# Side-chain substitutions in an antibody Fv against a DUF3224 protein

The site on this DUF3224 domain-containing protein from Saccharothrix poses a mixed chemical problem. Its strands and loops present aromatic rings, charges of both signs and backbone polar groups, so a binder must cover nonpolar surface while finding partners for the polar atoms it buries.

Target sequence: MGTQAKSDFEILTWDQDALPGADGGVMATRTTSRHRLSGDIEGEAVAELLMAHAGETYAGIMGMFRVTGSIAGRSGTFVLRNNAVFESGAVRGEVSVVPGSATGELAGLSGDGEYRSEGTRAGVITLDYDLG

Starting antibody Fv: VH: EVQLQESGPSLVKPSQTLSLTCSVTGDFISLLEWSWIRKFPGNKLEYMGYISSGGGTYYHPSLKSRISITRDTSKNQYYLQLNSVTTEDTATYYCARNFLDYWGQGTSVTVSS VL: DIVLTQSPATLSVTPGDSVSLSCRASQSVEDLLHWYQQKSHESPRLLIKYATELLSGIPSRFSGSGSGTDFTLSINSVETEDFGMYFCQQGYEEIFTFGGGTKLEIK

All structures and outcomes here are computational predictions, untested by experiment. The prefixes H: and L: mark the binder's heavy and light chains, unprefixed residues belong to the target, and numbering is sequential along each chain. Each round makes one substitution in the parent, the best design up to that point.

## 1. H:L31F

The predicted verdict on H:L31F is an improved binder. In CDR-H1, leucine rests against H53 alone, whereas phenylalanine also reaches E56, T57, Y58 and F86. The broad ring probably fills this partly aromatic patch more completely. Elsewhere, H:S53 gains hydrogen bonds to the G119 backbone, although L:Y92 loses one to R36. The variant becomes the parent.

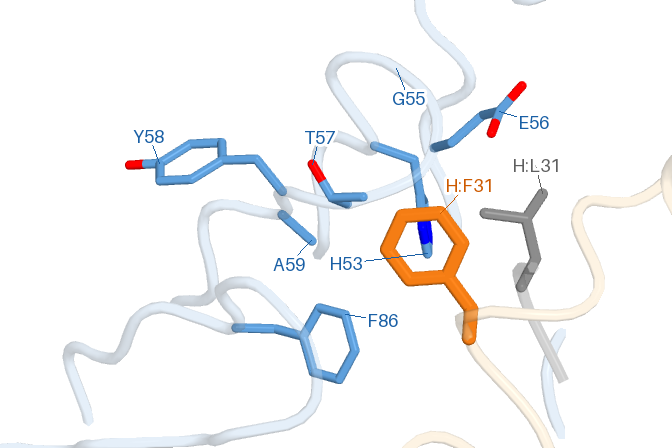
H:L31F near H53, E56, T57, Y58 and F86, with the old side chain gray, the new one orange and target residues blue. In every panel, a dashed line is a polar contact in that particular model; the text goes by what most predictions agree on, which may be fewer bonds.

## 2. L:E94R

Versus the parent, L:E94R is predicted to bind worse. This CDR-L3 glutamate hydrogen-bonds to R121 through its backbone, while arginine only grazes R121 and A122. The H:S53 bonds to G119 also disappear. Reversing the charge beside a target arginine may displace the loop. Glutamate is retained.

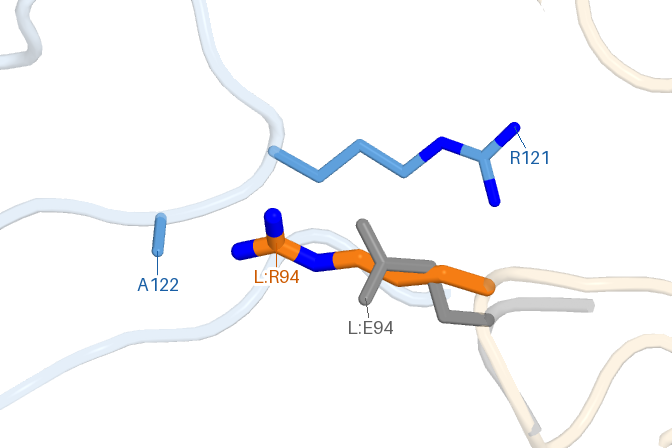
L:E94R beside R121 and A122.

## 3. H:N98L

On this prediction, H:N98L would weaken binding. The CDR-H3 asparagine lies against W14 and hydrogen-bonds to its backbone. Leucine keeps the contact but has no polar group to make the bond, which plausibly explains part of the decline. H:S53 and H:G54 also lose their bonds to G119. The parent stands.

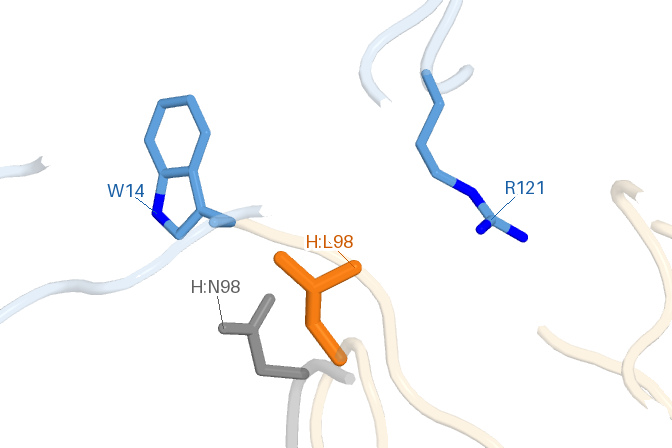
H:N98L with W14 and R121.

## 4. H:F31S

The binder carrying H:F31S underperforms the parent in predicted binding. Phenylalanine spans H53, E56, T57, Y58 and F86, but serine makes no lasting contact with the target, and the H:S53 bonds to G119 are lost. A small polar side chain apparently leaves the patch uncovered. Phenylalanine stays.

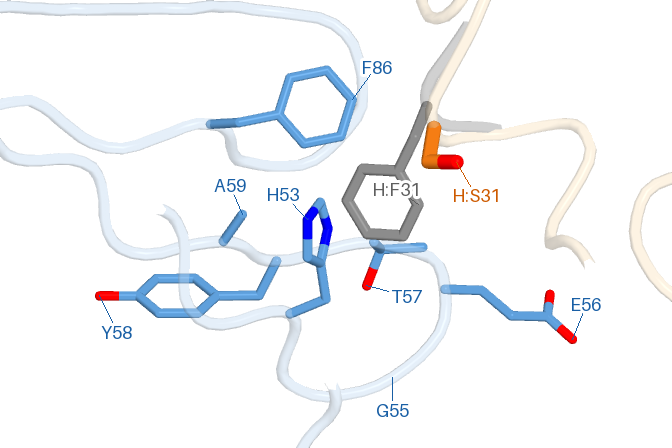
H:F31S at the patch around H53, Y58 and F86.

## 5. H:N98D

In the model, H:N98D seems to bind less strongly than the parent. Aspartate has nearly the shape of asparagine and still touches W14, yet the hydrogen bond to the W14 backbone is gone. Neither aspartate nor leucine has a side-chain donor, which suggests that the amide NH₂ is what this position needs. A contact gained between L:L32 and L12 does not compensate, and asparagine is kept.

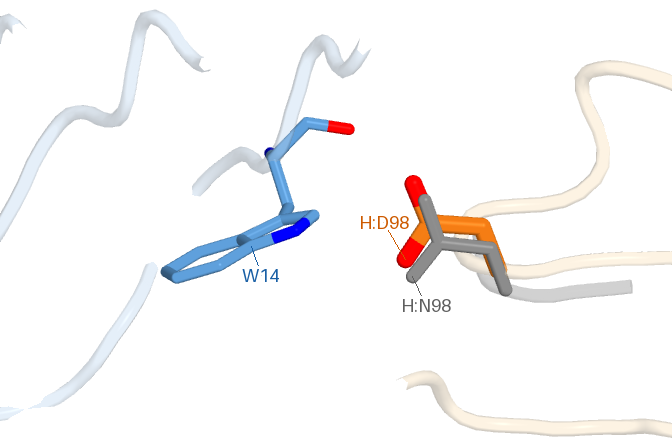
H:N98D next to W14.

## 6. H:S53P

For H:S53P, the computed verdict is an improved binder. The CDR-H2 serine touches F86 and hydrogen-bonds to the G119 backbone. Proline gives up those bonds and sits against both F86 and G119. Its nonpolar ring may fit this surface better while stiffening the loop. Nearby, H:S30 gains contact with T57, H:F31 with A59, and H:L32 with Q16. The substitution is carried forward.

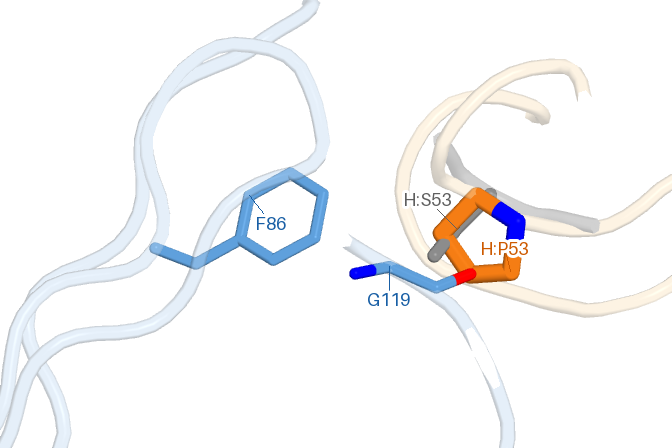
H:S53P with F86 and G119.

## 7. H:F99R

Relative to the parent, H:F99R is expected to bind better. In CDR-H3, phenylalanine lies against L12, T13 and R121. Arginine keeps the R121 contact and adds hydrogen bonds to the backbone of I11 and L12. Its long, donor-rich side chain suits the exposed carbonyls of a strand, and these bonds seem to outweigh the nearby positive charge of R121. L:F96 also gains contact with R121, while H:L32 leaves W14. This variant is the new parent.

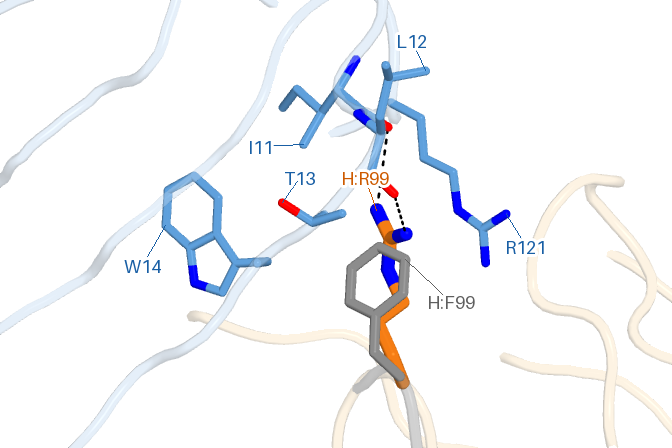
H:F99R among I11, L12, T13, W14 and R121.

## 8. L:E94R

On the present parent, L:E94R is predicted to make binding weaker. The backbone hydrogen bond to R121 is again lost, and the new arginine now sits close to that like charge. L:F96 loses its contact with R121, although H:R99 gains one with T13. Both tests are consistent with extra positive charge being unwelcome at this position. Glutamate remains.

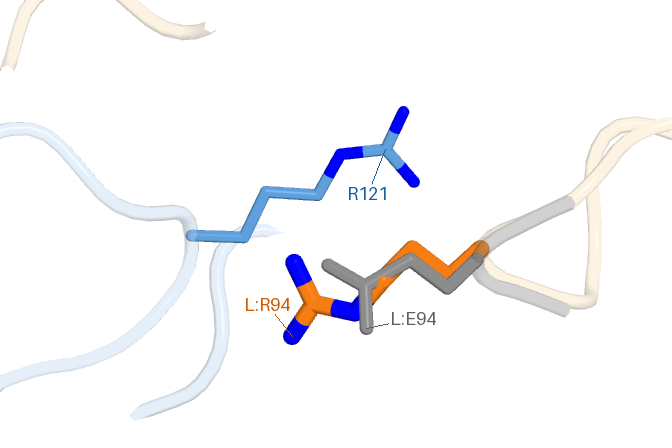
L:E94R beside R121.

## 9. H:R99Y

The H:R99Y variant falls short of the parent in modelled binding. Tyrosine lies across L12, T13, W14 and R121, and H:L32 regains W14, but the hydrogen bonds to I11 and L12 vanish. As with phenylalanine, aromatic contact appears to be worth less here than bonding to the strand backbone, even with the charge repulsion removed. Arginine is retained.

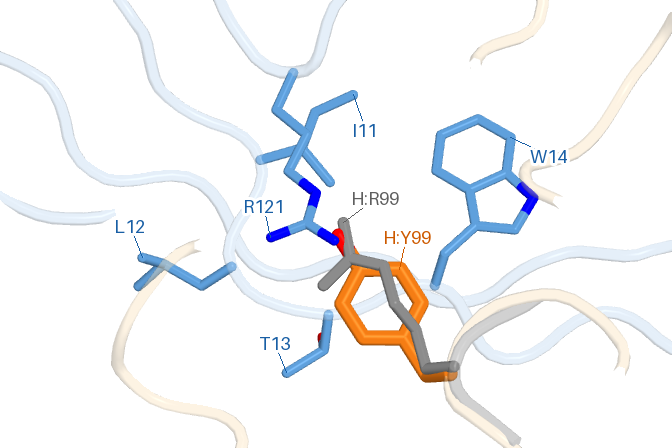
H:R99Y with I11, L12, T13, W14 and R121.

## 10. H:S52P

The prediction suggests that H:S52P binds about as strongly as the parent. This CDR-H2 serine hydrogen-bonds to the G119 backbone, which proline merely brushes, and H:E33 loses its close packing against R121. The contacts do not explain why these losses are tolerated. The parent keeps serine.

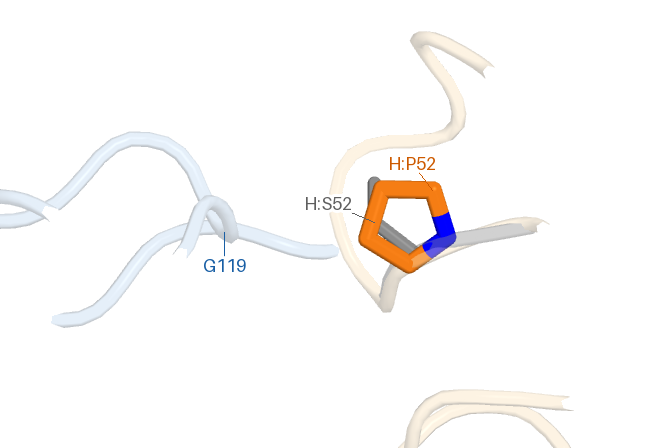
H:S52P next to G119.

## 11. H:D27L

H:D27L yields an equivalent binder by prediction. The CDR-H1 aspartate hardly reaches Q16 and M27, whereas leucine settles against M27, and neighbouring H:F28 trades contact with H53 for G55. Leucine is a reasonable partner for methionine, but the contact may be too peripheral to matter. It is not adopted.

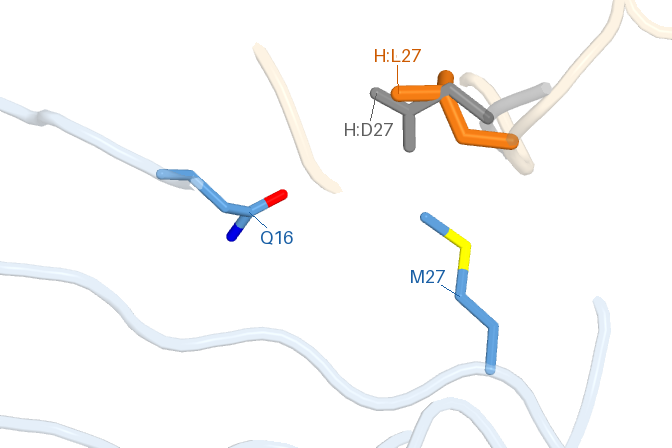
H:D27L near Q16 and M27.

## 12. H:P53S

Compared with the parent, the reversion H:P53S is computed to bind worse. Serine still touches F86 and recovers a hydrogen bond to the G119 backbone, but lacks proline's snug contact with G119. This agrees with round 6 and suggests that shape or rigidity counts for more here than the bond. Proline stays.

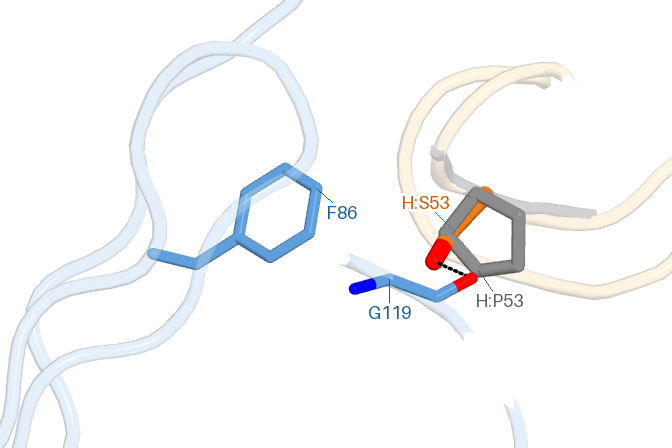
H:P53S with F86 and G119.

## 13. H:R99I

According to the model, H:R99I would weaken binding. Isoleucine only skims W14 and D15, losing both the hydrogen bonds to I11 and L12 and the contact with R121. The short, branched side chain probably lacks the necessary reach, and it has no donors. The parent is unchanged.

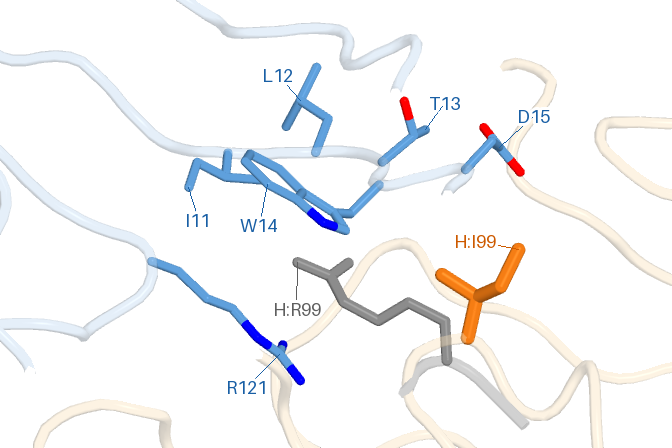
H:R99I near I11, L12, W14, D15 and R121.

## 14. L:Y50L

With L:Y50L, the binder trails the parent in predicted binding. The CDR-L2 tyrosine covers T13 and D15 and hydrogen-bonds to D15, while leucine retains only T13. The ring and its hydroxyl are removed together, so either or both could account for the decline. Tyrosine is kept.

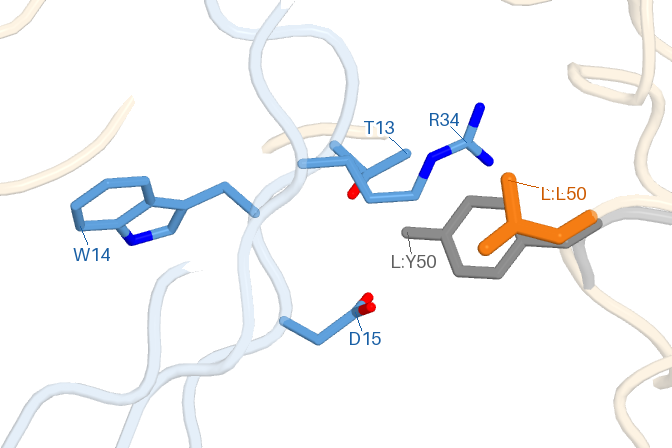
L:Y50L with T13, W14, D15 and R34.

## 15. H:F31L

The modelled H:F31L reversion appears to bind less strongly than the parent. Leucine touches H53 and F86 but gives up E56, T57, Y58 and A59. Together with the serine result, this implies that the patch needs a large, flat side chain and that hydrophobicity alone is insufficient. Phenylalanine is retained.

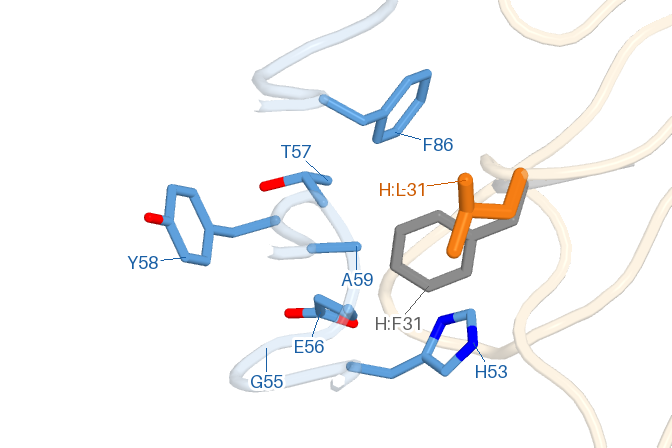
H:F31L at the patch lined by H53, E56, T57, Y58, A59 and F86.

## What the target asks of a binder

The best design carries H:L31F, H:S53P and H:F99R. It is predicted to bind far better than the starting Fv, and its interface is modelled with confidence.

Final sequence: VH: EVQLQESGPSLVKPSQTLSLTCSVTGDFISFLEWSWIRKFPGNKLEYMGYISPGGGTYYHPSLKSRISITRDTSKNQYYLQLNSVTTEDTATYYCARNRLDYWGQGTSVTVSS VL: DIVLTQSPATLSVTPGDSVSLSCRASQSVEDLLHWYQQKSHESPRLLIKYATELLSGIPSRFSGSGSGTDFTLSINSVETEDFGMYFCQQGYEEIFTFGGGTKLEIK

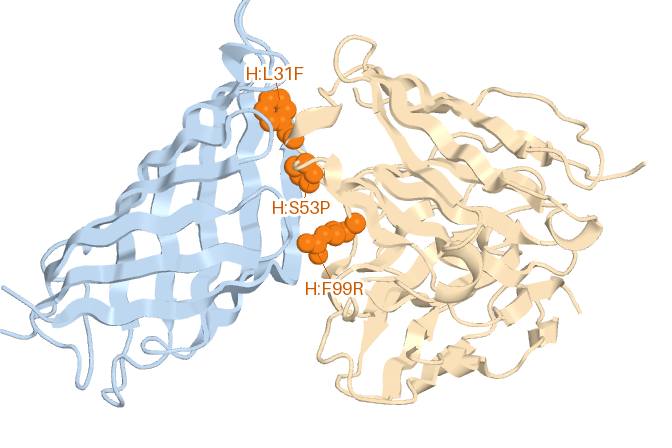
The final complex, with the target pale blue, the binder pale orange and the side chains that differ from the start as orange spheres.

The predictions favor a broad aromatic side chain at H:31 to cover the patch from H53 to F86, and proline at H:53 against F86 and G119. Along the strand from I11 to D15 they favor hydrogen-bond donors: arginine at H:99 for the I11 and L12 backbone, asparagine at H:98 for the W14 backbone, and tyrosine at L:50 for D15.

R121 is surrounded by H:E33, H:Y50, H:R99, L:E94 and L:F96. Salt bridges link H:E33 to R121, L:E30 to R36, L:D31 to R34 and L:K49 to D15, although no round tests these pairs directly.

The predictions disfavor smaller residues at H:31, serine at H:53, arginine at L:94, and replacements that forfeit the hydrogen bonds at H:98, H:99 or L:50. The changes tried at H:27 and H:52 make no clear difference. Overall, they favor a binder that fills the aromatic patch and satisfies the strand's polar groups.